Scientist: The site on this Bola-like protein mixes greasy side chains with histidines, charged groups and exposed backbone. How can a binder cover the greasy parts without stranding polar groups away from water? Our starting point is a helical minibinder of 82 residues.

The target sequence is: MSARTDAEAEQNQITSGVTPDTLTSSLKEKLEATHVEIMDLSGGCGQMYEAIIVSPQFAKKTTLARHRLVNAALKQEIAAIHAWTPKCHTPEEWEKKKAAS

The starting binder is: SFEEELRDFMDLRQMILDHAELFRRRQIFSAEALEEVRDLNVEHMQKIARDNPGLRRYAESFIREIRKTYNELIEAAKRAAQ

Here is the predicted structure of the unmutated complex.
């Protein structure tokens, strides 16, 4: 067990309450997300996240409007971390993206 | 409308600047991690510029600001590692 590194990451997350699980739960609840992937870009420190978010609520919205929805839903969480980079897809876009790969 | 899109852009810009200020204050992240965040933010602005022609010049201007701000943070991180 990497107690020192894990304790440091846990301490940072405890001060903000933000974890991949809390982000996922909020996105599913507030945006009806059907698929969420959270990637910690900070090597486990819990301060820098990239996300894939799939939700029907993104339909017919521009990239900026989708980001507004996400950022409004996660306002407090985003303020507590150092980087947040979501990629927002509708379920139809996500299925097409998967088929093309 | 363009005014709503510009407001949404400026809110996103402020979020990115607020995050850069947290990096500046806490300076515990590697140059490599900062480079990755810089590049992701630039990629995001490039997508906005492609998808929103009316915002192109704002996004392109902010790309330069992102690079300047993050390159300063990256250089500071490299010096701290010496």
């Amino acid at each position: 067990m990497s107690a020192r590194t894990d304790a440091e990451a846990e301490q940072n997350q405890i001060t903000s309450g933000v974890t991949p699980d809390t982000l996922t739960s909020s996105l599913k609840e507030k945006l009806e997300a059907t698929h969420v992937e959270i990637m910690d870009l900070s090597g486990g420190c819990g301060q820098m996240y990239e996300a894939i978010i799939v939700s029907p609520q993104f339909a017919k919205k521009t990239t900026l409007a989708r980001h507004r929805l996400v950022n409004a839903a996660l306002k407090q969480e985003i303020a507590a971390i150092h980087a947040w980079t979501p990629k927002c897809h509708t379920p139809e876009e996500w299925e097409k993206k998967k088929a093309a790969s | 409308s363009f005014e709503e899109e510009l407001r949404d852009f400026m809110d996103l810009r402020q979020m990115i600047l607020d995050h850069a200020e947290l990096f500046r204050r806490r300076q515990i992240f590697s140059a490599e991690a900062l480079e990755e965040v810089r590049d992701l933010n630039v990629e995001h602005m490039q997508k906005i510029a492609r998808d929103n022609p009316g915002l192109r010049r704002y996004a392109e201007s902010f790309i330069r600001e992102i690079r300047k701000t993050y390159n300063e943070l990256i250089e500071a991180a490299k010096r701290a590692a010496q």

Colleague: None of these binders has been made or tested, so structures and outcomes alike are computed. Each trial changes the binder and is compared with the reference, the best design so far.

Scientist: The binder's Leu40, in helix 2, rests against target Glu50 and Thr85. Could changing leucine 40 to serine cost some grip?

Colleague: Yes, the predicted grip loosens, and no reliable bound structure emerges. Serine is probably too short and polar to cover that stretch of target strands.

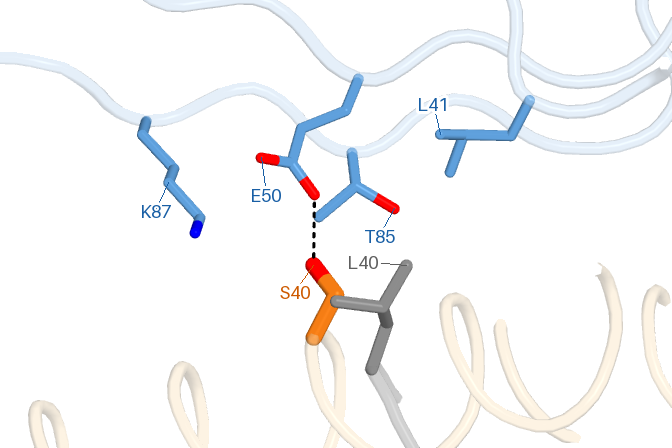
Leucine 40 to serine, with the old side chain gray, the new one orange, and target Leu41, Glu50, Thr85 and Lys87 blue. Throughout, dashed lines are the polar contacts of just the one model drawn; the discussion ignores those that don't recur across predictions.

Scientist: In helix 1, Phe23 touches target Met48 and His82. What is the net effect of phenylalanine 23 to isoleucine?

Colleague: A large predicted gain, making this the reference. Ile23 touches the same pair, while binder His19 loses a hydrogen bond to the His82 backbone. The contacts don't explain the gain, though a branched aliphatic group may fit better than a ring.

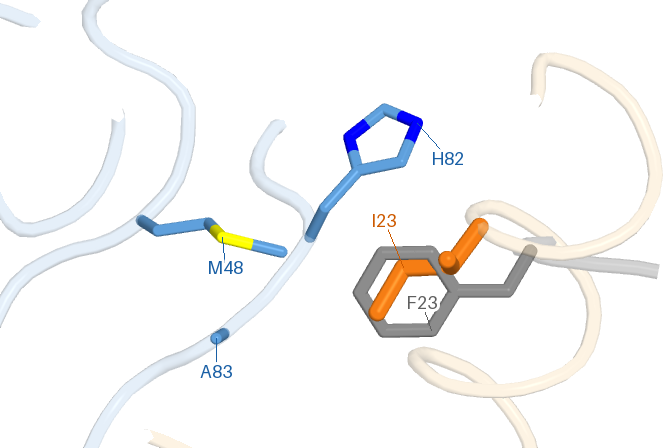
Phenylalanine 23 to isoleucine, beside target Met48, His82 and Ala83.

Scientist: At that same contact with Met48 and His82, does isoleucine 23 to serine outperform the reference?

Colleague: No, it is predicted to underperform. Ser23 hardly reaches either residue, and binder Phe9 leaves target Leu64. The position seems to need more nonpolar bulk.

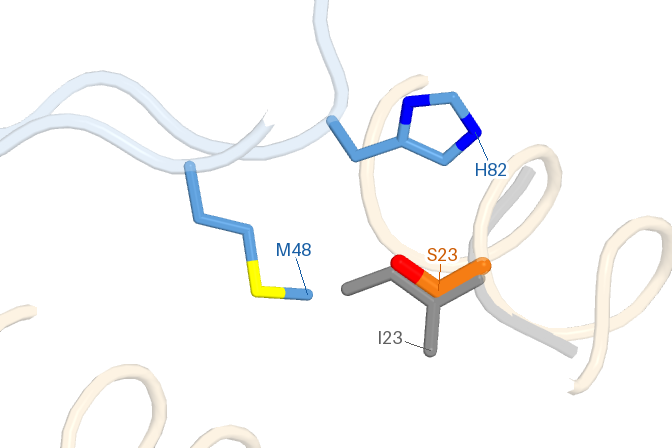
Isoleucine 23 to serine, beside target Met48 and His82.

Scientist: In helix 1, His19 hydrogen-bonds to the target backbone at Ile78 and Ile81 and touches His82 and Ala83. Binder Leu22 also meets His82. Are histidine 19 to tyrosine and leucine 22 to histidine together favourable or unfavourable?

Colleague: Strongly unfavourable, by prediction. His22 still meets His82. Tyr19 lies against target Ile81, His82, Ala83 and Trp84, but keeps only the Ile78 hydrogen bond. The larger ring may suit the backbone geometry poorly, although either change could be responsible.

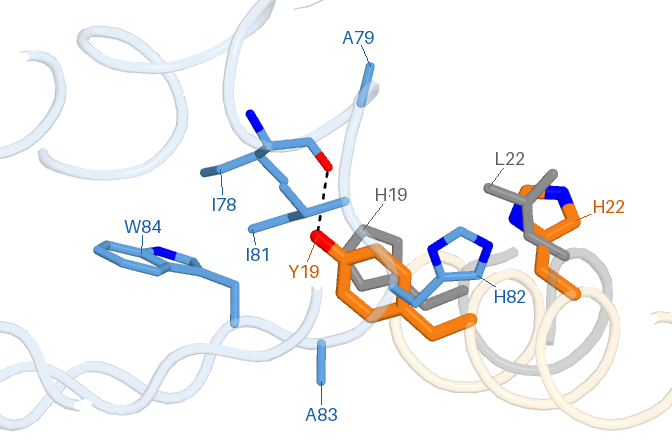
Histidine 19 to tyrosine and leucine 22 to histidine, near target Ile78, Ile81, His82 and Trp84.

Scientist: The binder's loop residue Ser30 has no steady partner, while Leu40 touches target Leu41, Glu50 and Thr85. Could serine 30 to phenylalanine with leucine 40 to valine weaken the hold?

Colleague: Yes, the computed hold weakens greatly, and the binder's placement becomes uncertain. Shortening residue 40 may matter again, but the loop change could also contribute.

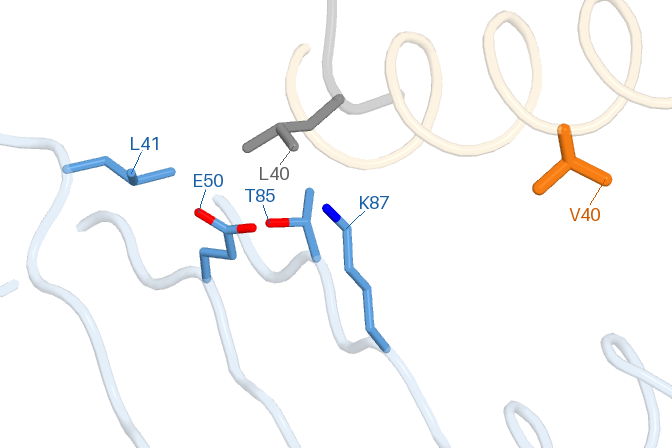
Leucine 40 to valine, overlaid on the earlier design's pose near target Leu41, Glu50 and Thr85.

Scientist: Phe9, in helix 1, leans on target Leu64. How does binding shift with phenylalanine 9 to histidine?

Colleague: A large loss is predicted, with no dependable bound arrangement. A more polar ring is presumably a poorer partner for leucine, or it may unsettle the binder's own packing.

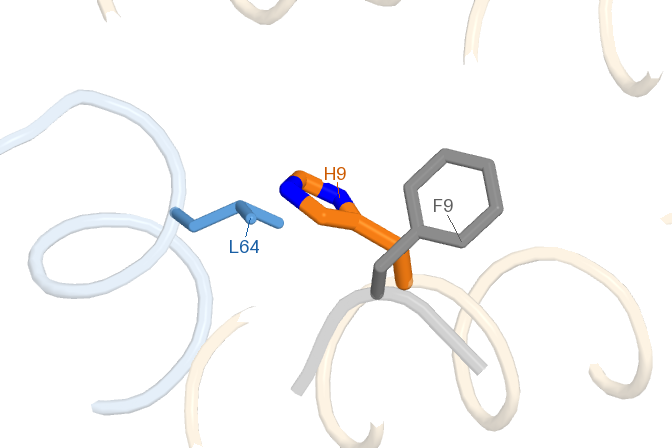
Phenylalanine 9 to histidine, overlaid on the earlier design's pose beside target Leu64.

Scientist: Ile23 covers target Met48 and His82, and Leu40 covers Leu41, Glu50 and Thr85. Does isoleucine 23 to valine with leucine 40 to lysine beat the reference?

Colleague: No, its predicted binding is weaker. Val23 keeps only His82, and binder Phe9 loses Leu64. Lys40 retains Glu50 and Thr85 and forms a salt bridge with the glutamate, but sits near the target's positive Lys87. Repulsion and lost nonpolar contact may outweigh the bridge.

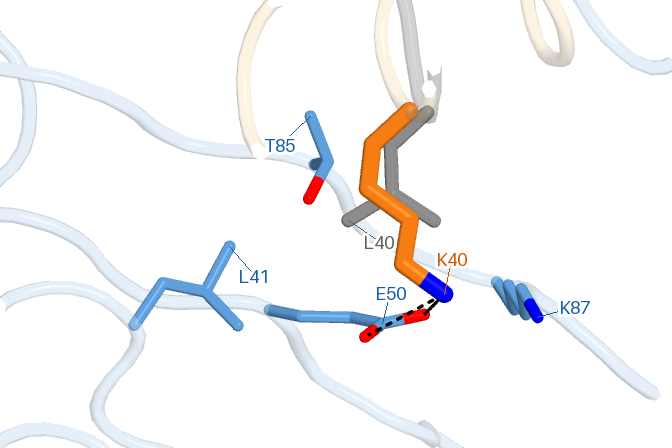
Leucine 40 to lysine, among target Leu41, Glu50, Thr85 and Lys87.

Scientist: In helix 2, Val37 touches target Leu41 and Ala83, and Ile48 touches target Leu64. Does valine 37 to leucine with isoleucine 48 to phenylalanine help or hurt?

Colleague: It hurts predicted binding badly, leaving no trustworthy picture of the complex. Both side chains grow, so crowding is plausible at either site.

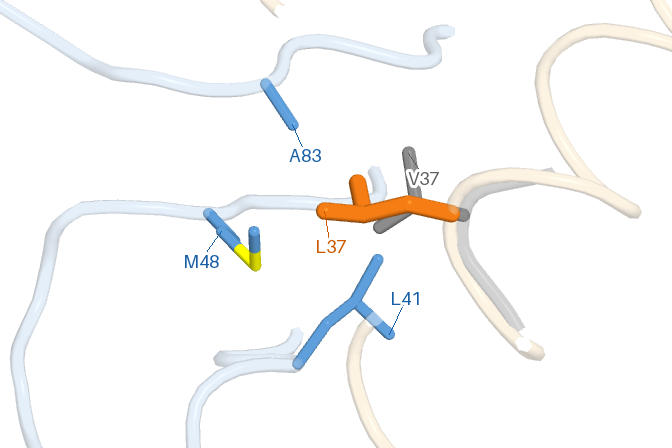
Valine 37 to leucine, overlaid on the earlier design's pose near target Leu41, Met48 and Ala83.

Scientist: Glu36, in helix 2, touches target Leu41 near the like-charged Glu50. Leu55, in helix 3, grazes target Leu64. Could glutamate 36 to phenylalanine with leucine 55 to phenylalanine cost grip?

Colleague: Yes, the modelled grip loosens. Phe36 still touches Leu41, Phe55 only grazes Leu64, and binder Lys47 loses target Thr63. The repulsion is gone, but neither ring finds a new partner, so the added bulk may bring little benefit.

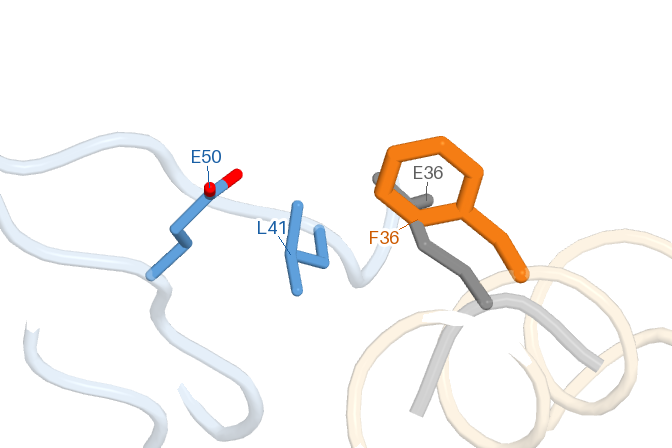
Glutamate 36 to phenylalanine, beside target Leu41 and Glu50.

Scientist: Arg26, in helix 1, skims target Asn12 and His82, while Asp51, in helix 2, hydrogen-bonds to target Thr63. What is the net effect of arginine 26 to aspartate with aspartate 51 to glutamate?

Colleague: A predicted gain, and both enter the reference. Asp26 hydrogen-bonds to His82, and Glu51 bonds to both the side chain and backbone of Thr63. Target Leu64 gains binder Asp8 but loses Phe9 and Ile48. The new hydrogen bonds probably help, though neither change can be credited alone.

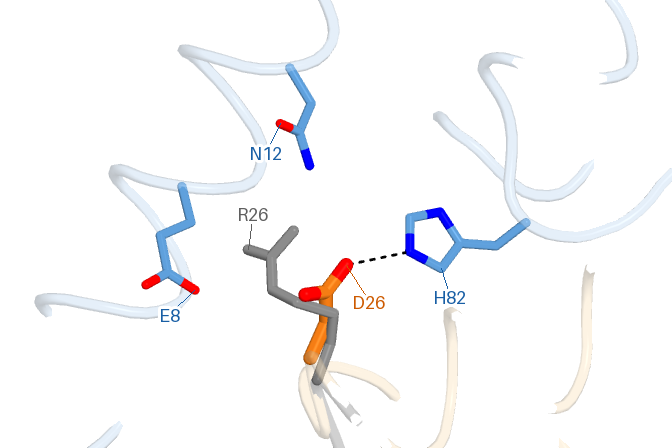
Arginine 26 to aspartate, near target Glu8, Asn12 and His82.

Scientist: Ile28, in the binder's loop, brushes target Cys45 and Gln47. Does isoleucine 28 to lysine outperform the reference?

Colleague: No, predicted performance is on par, so Ile28 stays. Lysine brushes the same residues, suggesting a peripheral position. Binder Leu12 and Met15 lose target His67 without evident cost.

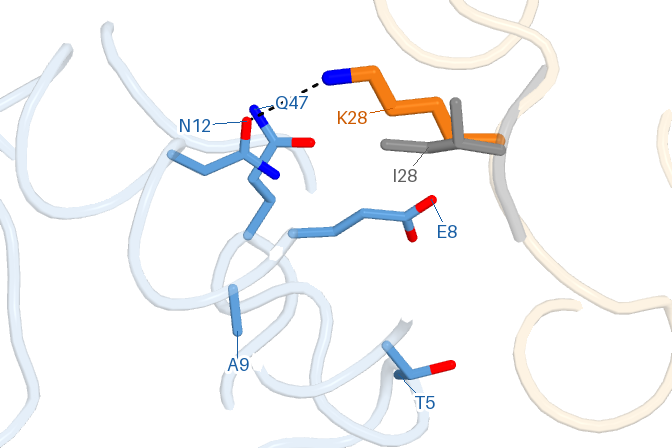
Isoleucine 28 to lysine, near target Glu8, Asn12 and Gln47.

Scientist: Glu43, in helix 2, just reaches target Lys87. Is glutamate 43 to aspartate favourable or unfavourable?

Colleague: Neither; it looks neutral in the prediction and isn't kept. Asp43 has no steady partner, binder Leu12 and Met15 lose target His67, and Leu40 loses target Leu41. These contacts seem to contribute little here.

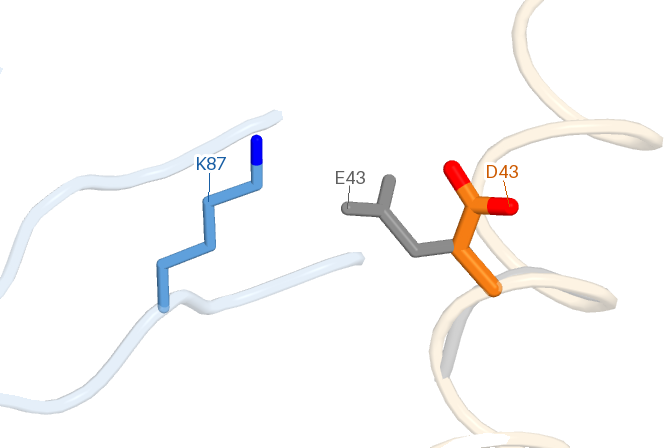
Glutamate 43 to aspartate, beside target Lys87.

Scientist: Next along that helix, His44 lies against target His67. Could histidine 44 to alanine loosen the grip?

Colleague: No, the predicted grip tightens, and this becomes the reference. Ala44 scarcely meets His67, but binder Glu43 gains a salt bridge with Lys87, and Ile48 settles against target Thr63 and Leu64. Met15 loses His67, and Leu40 loses Leu41. Removing the ring may let helix 2 seat better.

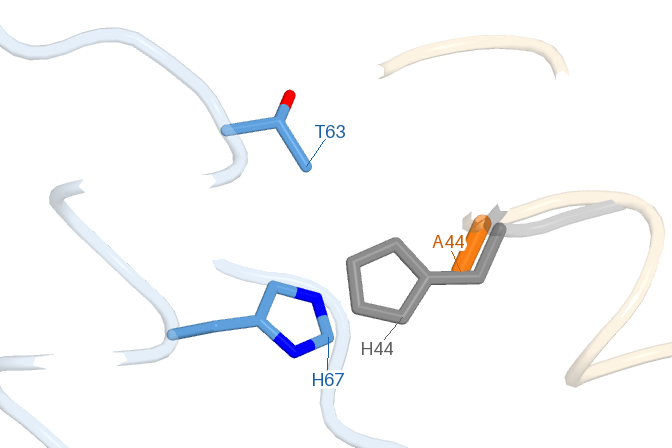
Histidine 44 to alanine, near target Thr63 and His67.

Scientist: His19 still bonds to the target backbone at Ile78 and Ile81 and touches His82 and Ala83. What does histidine 19 to leucine do overall?

Colleague: It brings a large predicted loss. Leu19 touches His82 and Ala83, but its side chain cannot hydrogen-bond, which likely leaves those backbone groups unsatisfied. Binder Met15 gains target Asn71, while Glu43 loses its salt bridge.

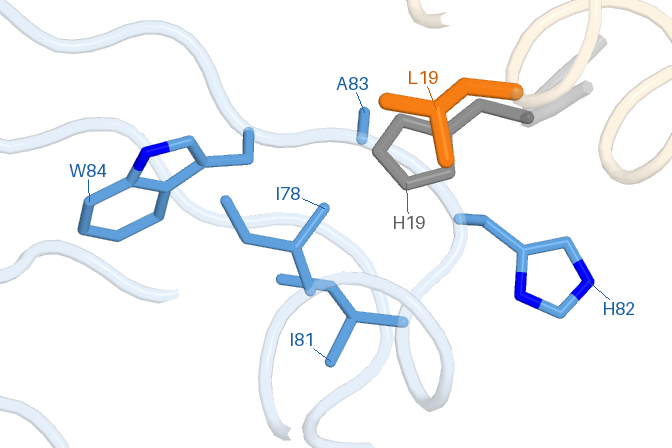
Histidine 19 to leucine, near target Ile78, Ile81, His82 and Ala83.

Scientist: Leu22 sits against target His82. Does leucine 22 to phenylalanine improve on the reference?

Colleague: No, computed binding is about equal, and Leu22 stays. Phe22 meets the same histidine, so either nonpolar group apparently serves.

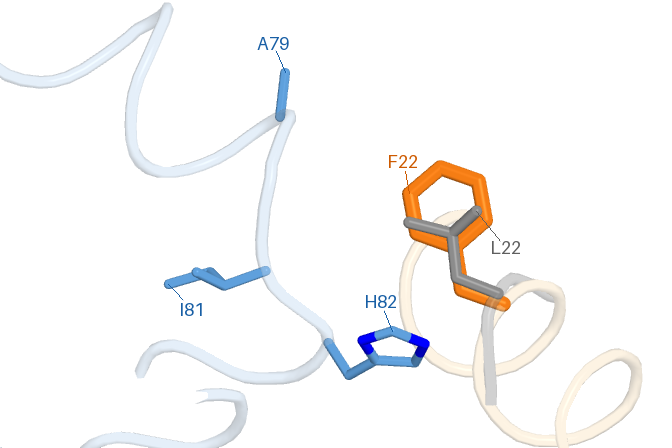
Leucine 22 to phenylalanine, near target Ala79, Ile81 and His82.

Scientist: His19 holds the target backbone at Ile78 and Ile81, and the binder's loop residue Phe29 covers target Ser42, Gln47, Met48 and His82. Is histidine 19 to glutamine with phenylalanine 29 to glycine favourable or unfavourable?

Colleague: Neither, by prediction, so the reference stands. Gln19 touches His82 and Ala83 and hydrogen-bonds to the backbone of target Trp84, while Gly29 merely grazes Met48. Binder Met15 gains Asn71 and Ile28 gains His82, but Leu22 loses His82 and Ile23 loses Met48. Glutamine may preserve histidine's polar role, though the two changes could offset each other.

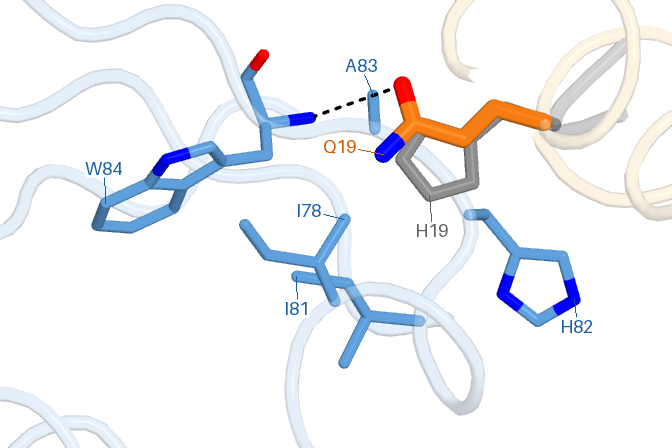
Histidine 19 to glutamine, near target Ile78, Ile81, His82, Ala83 and Trp84.

Scientist: Starting again from His19 and its two backbone bonds, could histidine 19 to valine cost grip?

Colleague: Yes, the predicted grip loosens sharply. Val19 touches only target His82, which binder Leu22 loses, while Leu12 gains target Leu64. As with leucine, the missing hydrogen bonds are the likely cause.

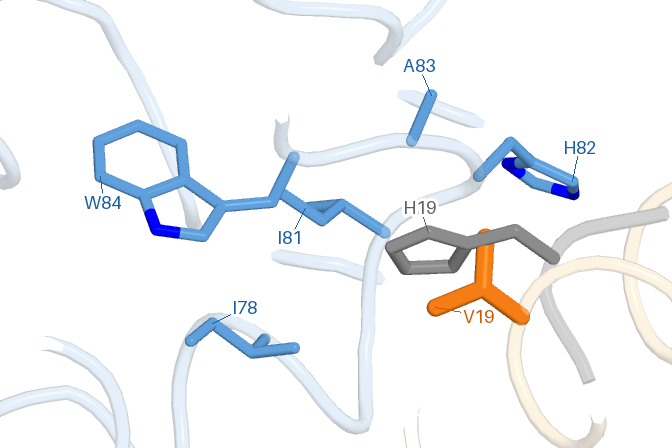
Histidine 19 to valine, near target Ile78, Ile81 and His82.

Scientist: Ile23 contacts target Met48 and His82, and Lys47, in helix 2, contacts target Thr63. What is the net effect of isoleucine 23 to tyrosine with lysine 47 to tyrosine?

Colleague: A large loss in modelled binding. Tyr47 keeps Thr63, but Tyr23 loses Met48 and only skims His82. That fits the idea that rings suit position 23 poorly, although this pair doesn't isolate it.

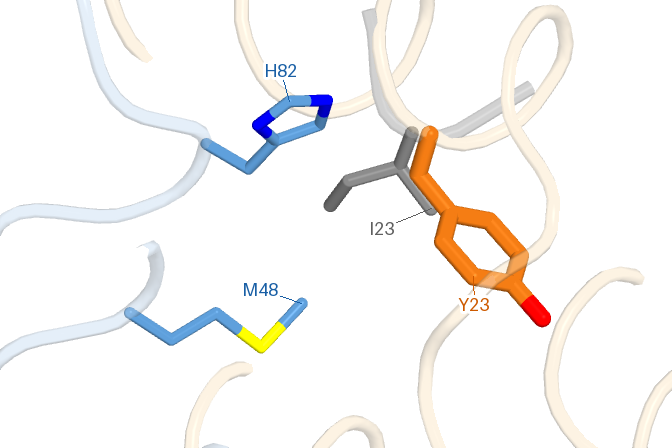
Isoleucine 23 to tyrosine, beside target Met48 and His82.

Scientist: Ala44 makes only glancing contact with target His67. Does alanine 44 to glutamine outperform the reference?

Colleague: No, they are predicted to be on par, so alanine stays. Gln44 lies against His67 and hydrogen-bonds to the backbone of target Pro86. Small size therefore seems unnecessary, and a flexible chain may fit where histidine's ring is awkward.

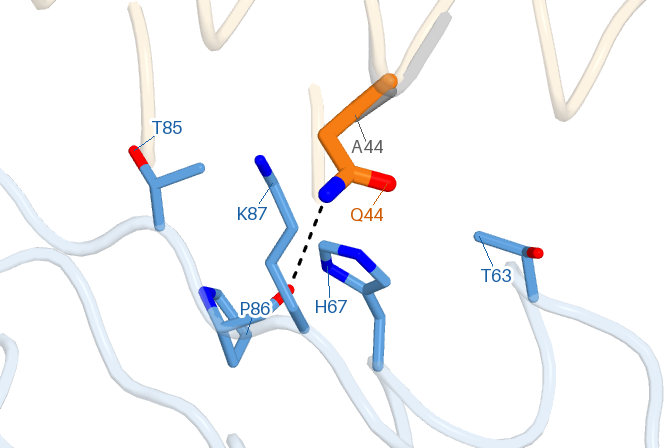
Alanine 44 to glutamine, near target Thr63, His67 and Pro86.

Scientist: Which design comes out best overall?

Colleague: The one combining phenylalanine 23 to isoleucine, arginine 26 to aspartate, histidine 44 to alanine and aspartate 51 to glutamate. It is predicted to bind far better than the start, with a confidently modelled interface.

Its sequence is: SFEEELRDFMDLRQMILDHAELIRRDQIFSAEALEEVRDLNVEAMQKIARENPGLRRYAESFIREIRKTYNELIEAAKRAAQ

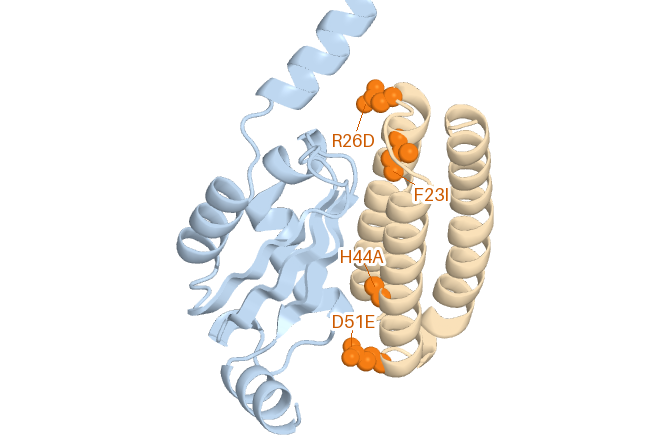
The final complex, with the target pale blue, the binder pale orange and the side chains that differ from the start as orange spheres.

Scientist: So what does this target want from a binder?

Colleague: Around target His82 and Met48, the predictions favour isoleucine at binder position 23 and a side chain at 19 that hydrogen-bonds to the target backbone: histidine, or possibly glutamine. They favour leucine at 40, over target Glu50 and Thr85, and phenylalanine over histidine at 9. Aspartate at 26 and glutamate at 51, favoured as a pair, bond to target His82 and Thr63 respectively, with Asp26 also reaching target Gln13 in the final model. Position 44 takes alanine or glutamine better than histidine, while 22, 28 and 43 tolerate the single changes tried.

The predictions argue against purely nonpolar residues at 19, phenylalanine at 23, and serine at 23 or 40. Less certainly, since the changes come in pairs, they also discourage tyrosine at 19 or 23, valine or lysine at 40, and extra bulk at 37 and 48 or at 36 and 55.